The target is a SnoaL-like protein from Pedobacter.

Target sequence: MNLPDLISAFVKAENDYEIDAYVACFTPDAVVFDEGKNHQGRNQIKTWKEETNEKYHTVMEPIEYSGYDDMGKLSAMISGTFEGSPILFSFQFKFADGLIQSLKITN

Starting nanobody, numbered sequentially like the target: QVQLQESGGGLVQAGGSLRLSCAASGSTSSISVMGWYRQAPGKQREFVAISGSLPNLYAGSVKGRFTISRDNAKNTVYLQMNSLEPEDTAVYYCNVWVGNTRYWGQGTQVTVSA

Co-folded model of the target and the binder:
Amino acid sequence: MNLPDLISAFVKAENDYEIDAYVACFTPDAVVFDEGKNHQGRNQIKTWKEETNEKYHTVMEPIEYSGYDDMGKLSAMISGTFEGSPILFSFQFKFADGLIQSLKITN
Amino acid sequence: QVQLQESGGGLVQAGGSLRLSCAASGSTSSISVMGWYRQAPGKQREFVAISGSLPNLYAGSVKGRFTISRDNAKNTVYLQMNSLEPEDTAVYYCNVWVGNTRYWGQGTQVTVSA
């Protein structure tokens, strides 16, 4: 699989349910936009990830990745305990200092 | 501004094979992900196979029997369906992503007789 190391670590942390490793992929001031809400900073991102892991029990399968400058887009099939699983999601990244500064999740 | 045309469906006996094609036309310069979904009567549309620049993904029920492939020069995605079972009977839909916009084909009927 030809993913950048950071994105590979992000996917692995998601699938291993390693919340501290997941949060470590982000800058201290990072923001995640998901379901019309934002989660600012590592503490809010940690809480959000704990809640979504508990609710959905997701598995992420990368399908497509493209990157340009300080931006990246991962398209991945997400399966979980939700109606209509699996669904293709878009993960749009902005990077700073070798970490994720922002992440926008859409489907 | 993308149109999808599926072809290759039909009636086949169990154990047989079919090859579906889906040609994309229009504003196709940034197609990134192409896939196949199917819908049996009275059921929700379900995932079959999907292809991008990373390894292909298949629904568990078709893994080992179906193969997705692409001809990017023709903006065409294929589904080779082997060892067909009556449970594979459905309308098969091509699905492509251009940027963040999803497009669906009109569907092609596959009927597998016992």
């Amino acid at each position: 699989m030809n993913l950048p190391d950071l994105i590979s670590a992000f996917v692995k942390a998601e699938n291993d349910y390693e919340i501290d490793a997941y949060v470590a992929c982000f800058t201290p001031d990072a923001v995640v936009f998901d379901e019309g809400k934002n989660h600012q900073g590592r503490n809010q991102i940690k809480t959000w990830k704990e809640e979504t892991n508990e609710k959905y029990h997701t598995v992420m399968e990368p399908i497509e990745y493209s990157g340009y400058d300080d931006m990246g887009k991962l398209s991945a099939m997400i399966s979980g305990t939700f109606e209509g699983s699996p669904i293709l999601f878009s993960f749009q990244f902005k990077f700073a200092d070798g970490l994720i500064q922002s992440l926008k999740i859409t489907n | 501004q993308v149109q999808l045309q599926e072809s290759g469906g039909g009636l086949v006996q169990a154990g047989g094979s079919l090859r579906l094609s889906c040609a994309a036309s229009g504003s196709t310069s940034s197609i990134s992900v192409m896939g196949w979904y199917r819908q049996a009567p009275g059921k929700q549309r379900e995932f079959v196979a999907i292809s991008g620049s990373l390894p292909n993904l298949y629904a568990g029920s078709v893994k080992g029997r179906f193969t997705i492939s692409r001809d990017n020069a023709k903006n065409t995605v294929y589904l080779q369906m082997n060892s067909l079972e009556p449970e594979d009977t459905a309308v098969y839909y091509c699905n492509v992503w251009v940027g963040n916009t999803r497009y669906w084909g009109q569907g092609t009927q596959v009927t597998v007789s016992a």

All structures and effects on binding described here come from computation, not laboratory measurement.

## Mutant 1

How does changing the binder's leucine 54 to tyrosine affect predicted binding strength?

It decreases sharply. In the baseline, the best design so far, Leu54 of CDR2 rests against target Leu3, Pro62, Ile63 and Glu64, and its backbone hydrogen-bonds to that of Ile63. With tyrosine, no reliable complex emerges, perhaps because the ring is too bulky.

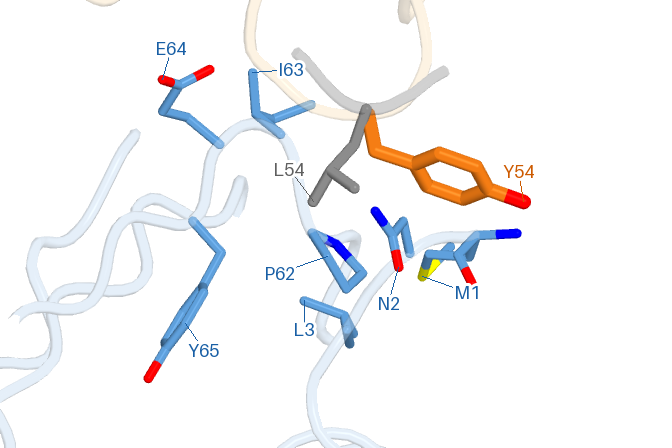
Leucine 54 to tyrosine, overlaid on the baseline pose near target Leu3, Pro62 and Ile63, with the old side chain gray, the new orange and target residues blue. Dashes in these pictures mark polar contacts in a single prediction; some don't hold up in repeat predictions, and the text doesn't count them.

## Mutant 2

Is proline 55 to alanine with asparagine 100 to aspartate predicted to be affinity-enhancing, affinity-reducing or neutral?

Affinity-enhancing, and this becomes the baseline. In CDR3, the hydrogen bond from residue 100 to target Lys73 becomes a salt bridge. Residue 55 only grazes target Pro62 and Ile63 either way, and binder Ile50 loses contact with Ile63. The charge pairing plausibly helps, though the two changes are not separated.

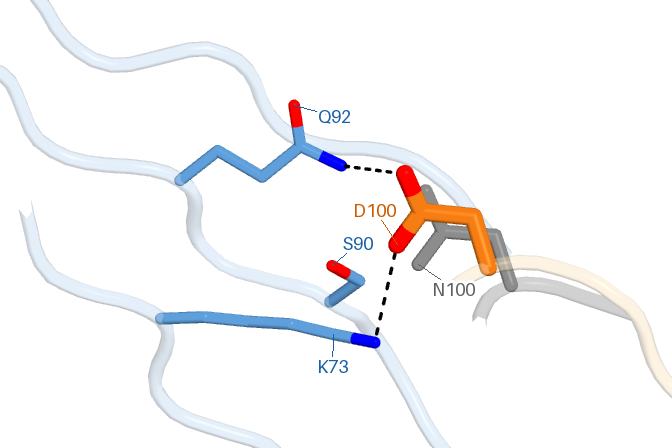
Asparagine 100 to aspartate, with target Lys73, Ser90 and Gln92.

## Mutant 3

What is the modelled effect on binding of serine 51 to phenylalanine with leucine 54 to glycine?

Negative, strongly so. Ser51 only brushes target Ile63, whereas Leu54 covers target Met1 and Pro62 through Glu64. The mutant has no dependable pose. Glycine removes that nonpolar cover, but the added ring could also interfere.

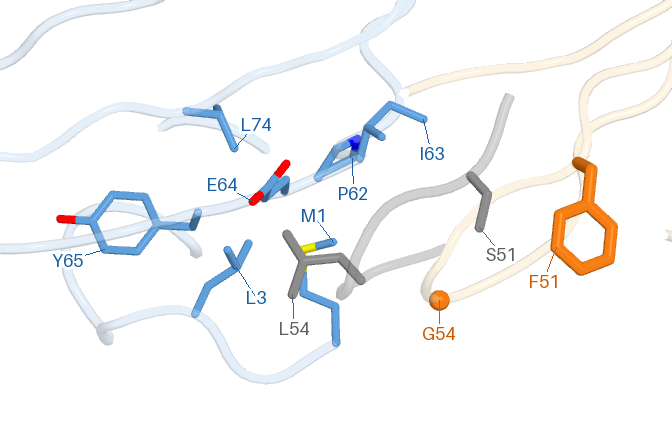
Leucine 54 to glycine and serine 51 to phenylalanine, near target Pro62, Ile63 and Glu64.

## Mutant 4

Is serine 53 to glycine with leucine 57 to valine expected to keep, gain or lose binding?

It is likely to lose binding. Gly53 keeps the backbone hydrogen bonds to target Ile63 and Glu64 but gives up serine's side-chain bond to Glu64 and its contact with Met1. Val57, also in CDR2, still meets target Glu61 and Ile63 but no longer reaches Met77. Either shortening could be responsible.

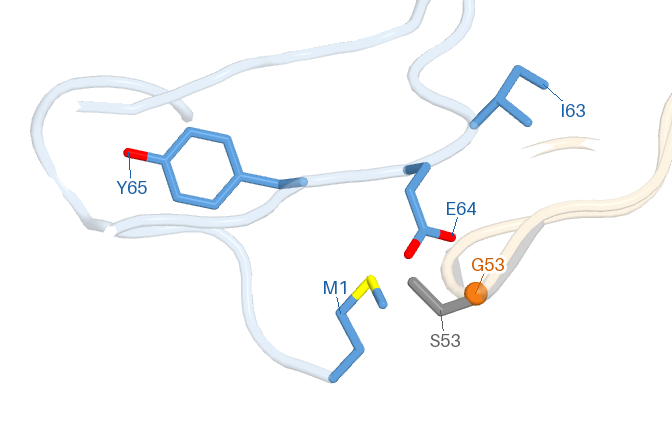
Serine 53 to glycine, with target Met1, Ile63 and Glu64.

## Mutant 5

Where does valine 33 to isoleucine land relative to the baseline in predicted binding?

Above it, and the change is kept. This CDR1 residue already lies against target Ile63 and Leu88, and isoleucine adds Glu64. One extra carbon seems to fill the space better while keeping the branched, nonpolar character these neighbors suit.

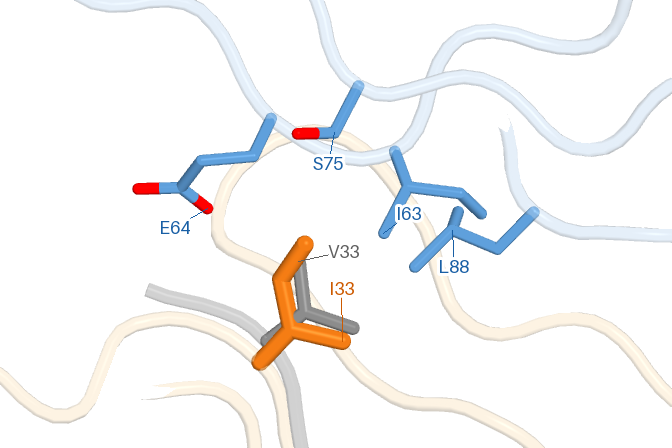
Valine 33 to isoleucine, with target Ile63, Glu64 and Leu88.

## Mutant 6

Up, down or flat: predicted binding after leucine 54 to arginine with leucine 57 to aspartate?

Far down. Leu54 sits among target Met1, Leu3 and Pro62 through Glu64, and Leu57 against target Glu61, Ile63 and Met77. The mutant cannot be placed with confidence. Charges probably suit these largely greasy surfaces poorly, and Glu61 may repel the aspartate.

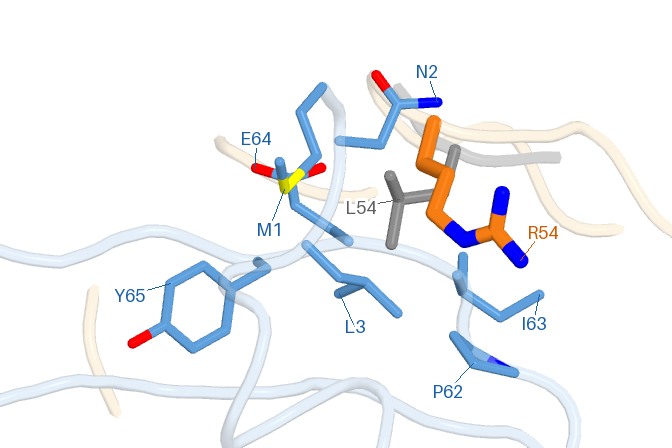
Leucine 54 to arginine, with target Met1, Leu3 and Pro62 through Glu64.

## Mutant 7

What does leucine 54 to glycine alone do to computed binding strength?

It decreases greatly. With leucine's packing around target Leu3 and Ile63 removed, no convincing pose remains. Glycine can still make backbone hydrogen bonds, so the side chain appears necessary, whether for packing or for steadying the loop. This change could by itself account for mutant 3.

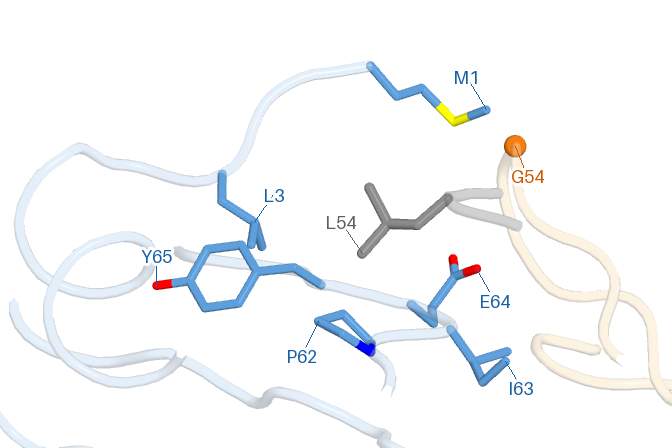
Leucine 54 to glycine, overlaid on the baseline pose near target Leu3, Pro62 and Ile63.

## Mutant 8

Does leucine 54 to valine with threonine 101 to valine class as enhancing, reducing or neutral for predicted affinity?

Enhancing, making this the baseline. Val54 trades target Met1 for Tyr65 and keeps its other contacts, including the backbone bond to Ile63. Binder Ile50 regains Ile63, and Ala55 forms a backbone hydrogen bond with it. Compact valine may let CDR2 settle closer. Residue 101 has no steady target contact before or after, though an indirect contribution is possible.

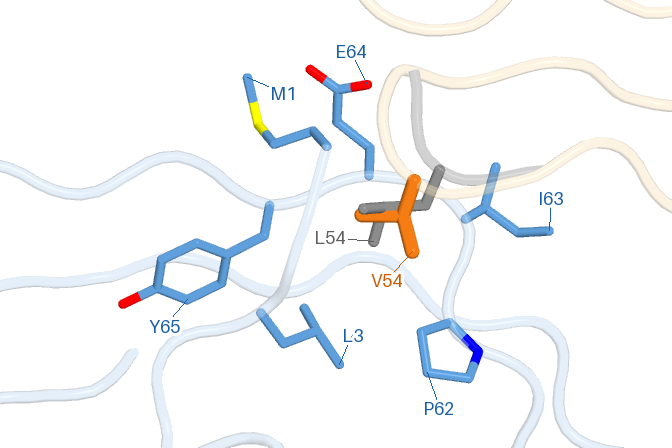
Leucine 54 to valine, with target Leu3 and Pro62 through Tyr65.

## Mutant 9

What is the predicted effect on binding, of leucine 57 to phenylalanine with arginine 102 to glutamate?

Positive, and both changes carry forward. Phe57 keeps target Glu61 and Met77 but loses Ile63, while residue 102 in CDR3 has no lasting contact in either form. The contacts alone do not explain the gain, although aromatic rings often pack well against methionine.

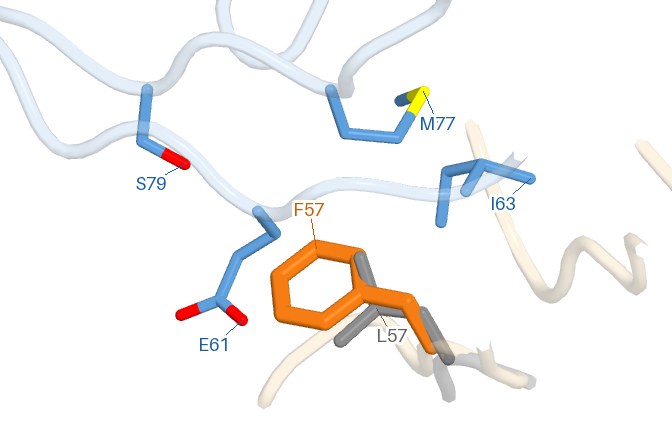
Leucine 57 to phenylalanine, with target Glu61, Ile63 and Met77.

## Mutant 10

Should serine 53 to tyrosine be expected to keep, gain or lose binding?

It is likely to lose a great deal. The backbone bonds to target Ile63 and Glu64 survive, but the side-chain bond to Glu64 and the Met1 contact vanish, as they do with glycine. Tyrosine's hydroxyl presumably sits too far out to replace serine's.

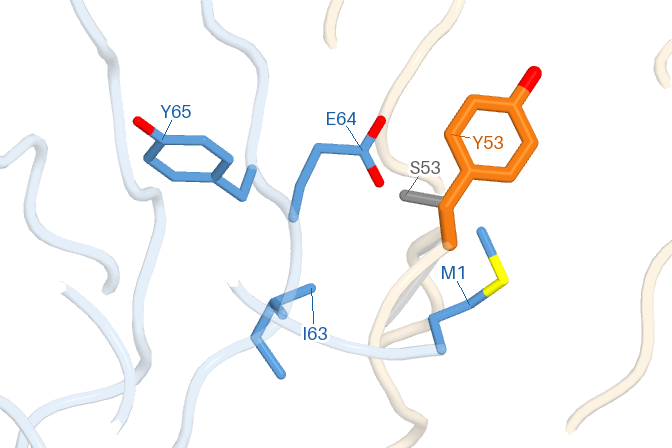
Serine 53 to tyrosine, with target Met1, Ile63 and Glu64.

## Mutant 11

Where do the predictions place serine 51 to methionine with phenylalanine 57 to proline, relative to the baseline?

Far below it. Met51, like serine, hardly meets target Ile63. Pro57 keeps target Glu61 and picks up Ile63 but loses Met77, as valine does. That loss, proline's constraint on the backbone or the added bulk at 51 could each contribute.

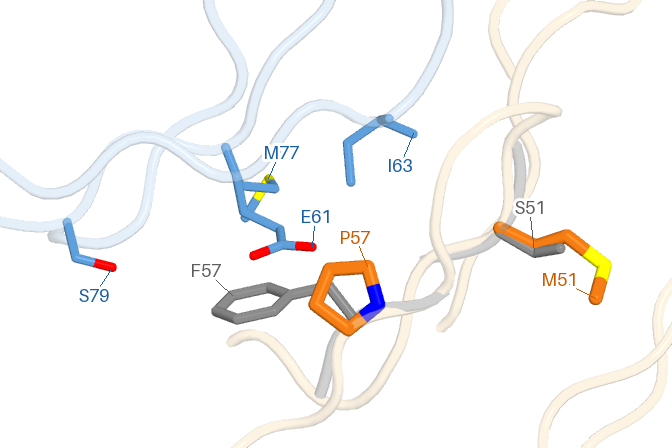
Phenylalanine 57 to proline and serine 51 to methionine, near target Glu61, Ile63 and Met77.

## Mutant 12

Is modelled binding up, down or flat after serine 32 to lysine with serine 53 to methionine?

Steeply down. Ser32 in CDR1 leans on target Glu64, and Ser53 hydrogen-bonds to it. Lysine could in principle pair with that glutamate, yet no trustworthy pose results. Two long side chains may crowd the site, and methionine lacks serine's hydroxyl.

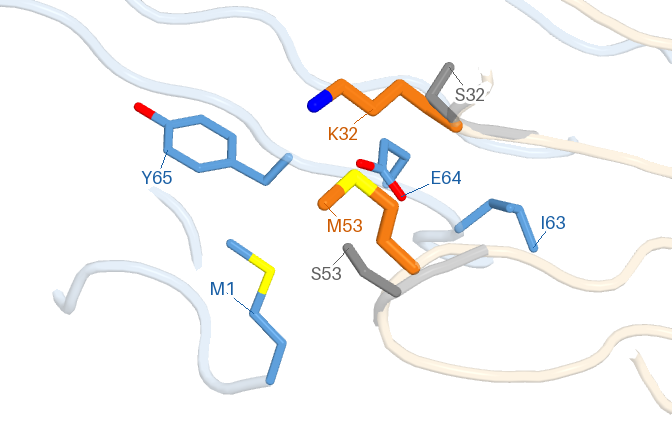
Serine 53 to methionine and serine 32 to lysine, overlaid on the baseline pose near target Ile63 and Glu64.

## Mutant 13

How does predicted binding strength respond to valine 54 to phenylalanine with aspartate 100 to glycine?

It decreases markedly. Phe54 loses target Pro62 but adds Met1, Asn2 and Tyr65, while Gly100 gives up the salt bridge and only skims target Lys73. Touching more residues need not mean a better fit. The lost charge pair may be the cause, or the ring may fit poorly, as suspected for tyrosine.

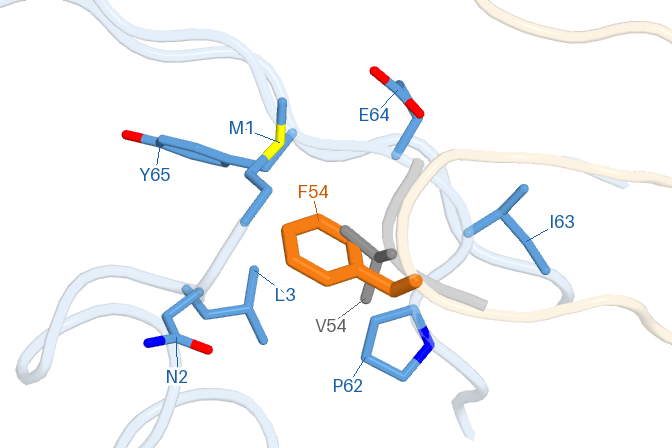
Valine 54 to phenylalanine, with target Met1 through Leu3 and Pro62 through Tyr65.

## Mutant 14

Is phenylalanine 57 to leucine with aspartate 100 to asparagine computed to enhance affinity, reduce it or be neutral?

To reduce it. Both positions revert to their starting residues. Leu57 regains target Ile63 and binder Ile33 regains target Leu88, but the salt bridge to target Lys73 becomes a hydrogen bond again. The charge pair, the ring or both apparently outweigh the recovered contacts.

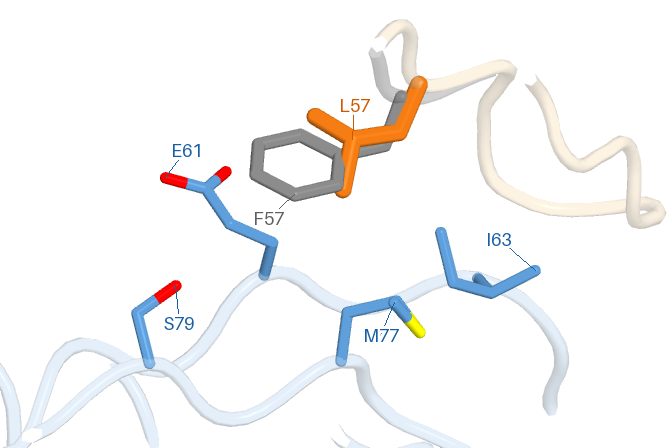
Phenylalanine 57 to leucine, with target Glu61, Ile63 and Met77.

## Mutant 15

How does valine 54 to asparagine affect expected binding?

Negatively, by a wide margin. Asn54 keeps the backbone bond to target Ile63, touches Met1 and adds a hydrogen bond to the backbone of Tyr65, but loses Leu3 and Pro62. Since asparagine is close to leucine in size, polarity is the likely problem: a new hydrogen bond seems not to repay the lost hydrophobic packing.

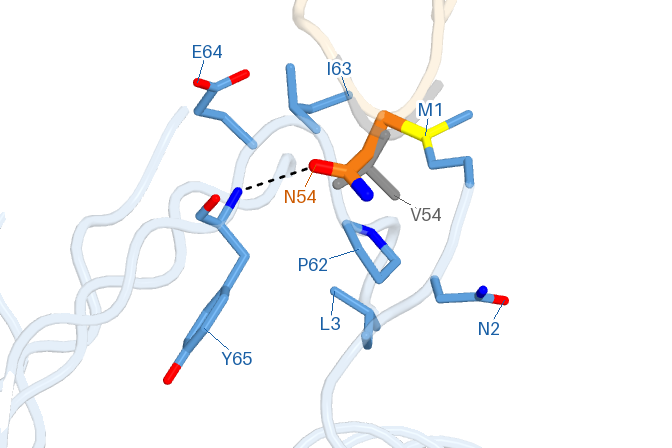
Valine 54 to asparagine, with target Leu3, Pro62, Ile63 and Tyr65.

## Mutant 16

Is glycine 52 to lysine with phenylalanine 57 to aspartate likely to keep, gain or lose binding?

It is predicted to lose heavily. Gly52 lightly touches target Ile63 and Glu64, and Phe57 rests on target Glu61 and Met77. The mutant finds no credible pose. As in mutant 6, aspartate may be unwelcome beside Glu61, though lysine could also disturb CDR2.

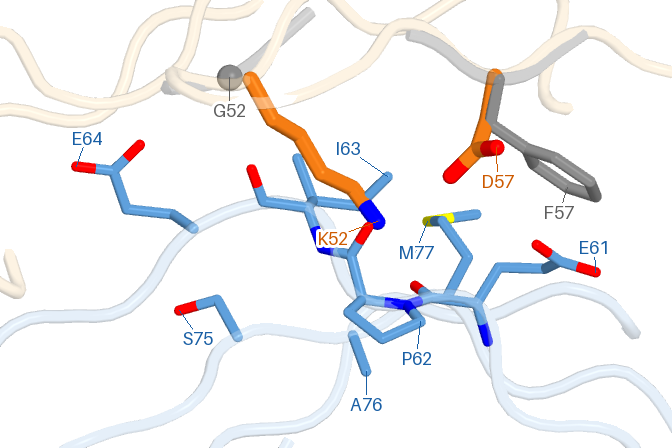
Phenylalanine 57 to aspartate and glycine 52 to lysine, overlaid on the baseline pose near target Glu61, Ile63 and Met77.

## Mutant 17

Relative to the baseline, where does predicted binding land for isoleucine 50 to methionine with alanine 55 to tryptophan?

Far below it. Ile50 in CDR2 nestles against target Ile63, Met77 and Leu88, while Ala55 just grazes target Pro62 and Ile63. The mutant's placement is uncertain. Flexible methionine may fit the hydrophobic patch less snugly, or tryptophan may lack room.

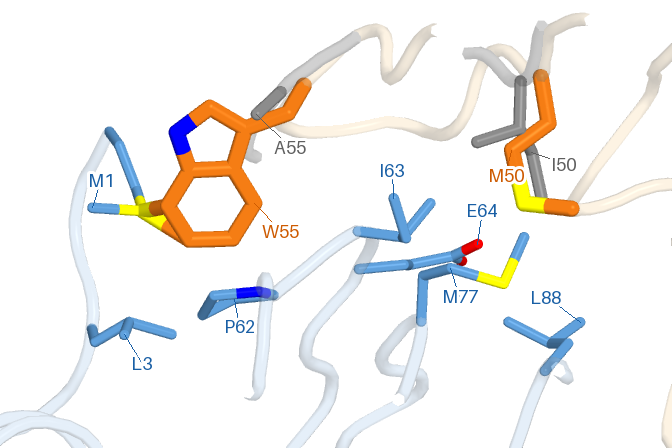
Isoleucine 50 to methionine and alanine 55 to tryptophan, near target Pro62, Ile63, Met77 and Leu88.

## Mutant 18

Up, down or flat: computed binding after serine 51 to glutamate with aspartate 100 to valine?

Far down. Glu51 remains marginal to target Ile63. Val100 replaces the salt bridge with glancing contacts to target Lys73, Ser90 and Gln92, polar residues that offer it little. That loss is a plausible cause, but glutamate may share the blame.

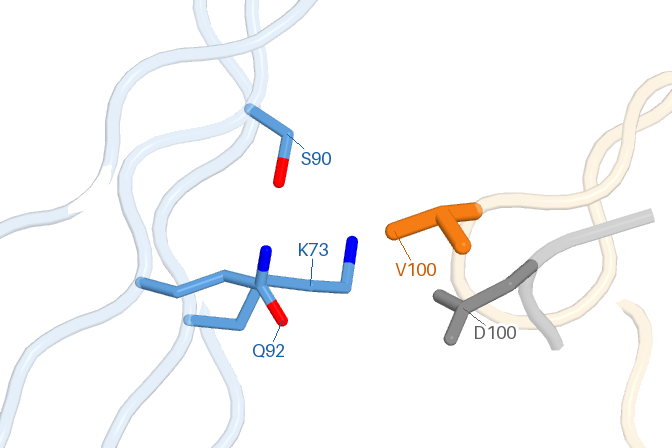
Aspartate 100 to valine, with target Lys73, Ser90 and Gln92.

## What the target favors

The best design is mutant 9, with a confidently modelled interface and far better predicted binding than the start. It carries Ile33, Val54, Ala55, Phe57, Asp100, Val101 and Glu102.

Final sequence: QVQLQESGGGLVQAGGSLRLSCAASGSTSSISIMGWYRQAPGKQREFVAISGSVANFYAGSVKGRFTISRDNAKNTVYLQMNSLEPEDTAVYYCNVWVGDVEYWGQGTQVTVSA

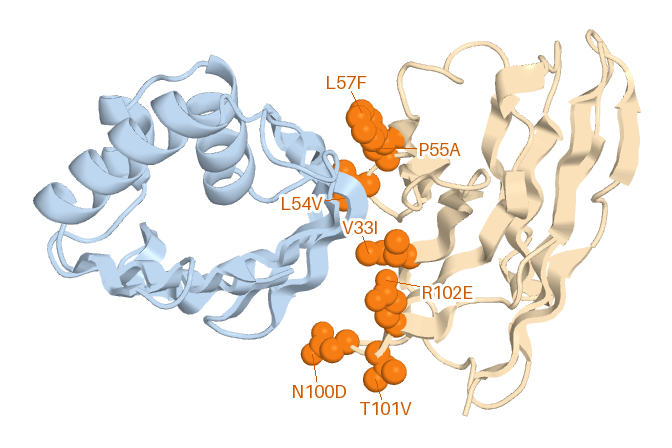
The final complex, with the target pale blue, the binder pale orange and side chains that differ from the start as orange spheres.

The predictions favor a CDR2 whose backbone, at positions 53 and 54, hydrogen-bonds to the target strand at Ile63. Position 53 prefers serine, whose short hydroxyl-bearing side chain bonds to target Glu64. Position 54 prefers a modest aliphatic residue, valine or leucine, against target Leu3 and Pro62.

The target's hydrophobic patch of Ile63, Met77 and Leu88 is best met by isoleucines at binder positions 33 and 50 and a nonpolar residue at 57 that reaches Met77, with phenylalanine in the best design. Binder Phe47 and Trp97 also rest on this patch but are never varied. Target Lys73 appears to favor aspartate at binder position 100.

The predictions argue against glycine, asparagine or tyrosine at 54 and tyrosine at 53. On evidence from paired changes only, they also discourage short or acidic residues at 57, larger side chains at 51, 52 or 55, and giving up the charge at 100.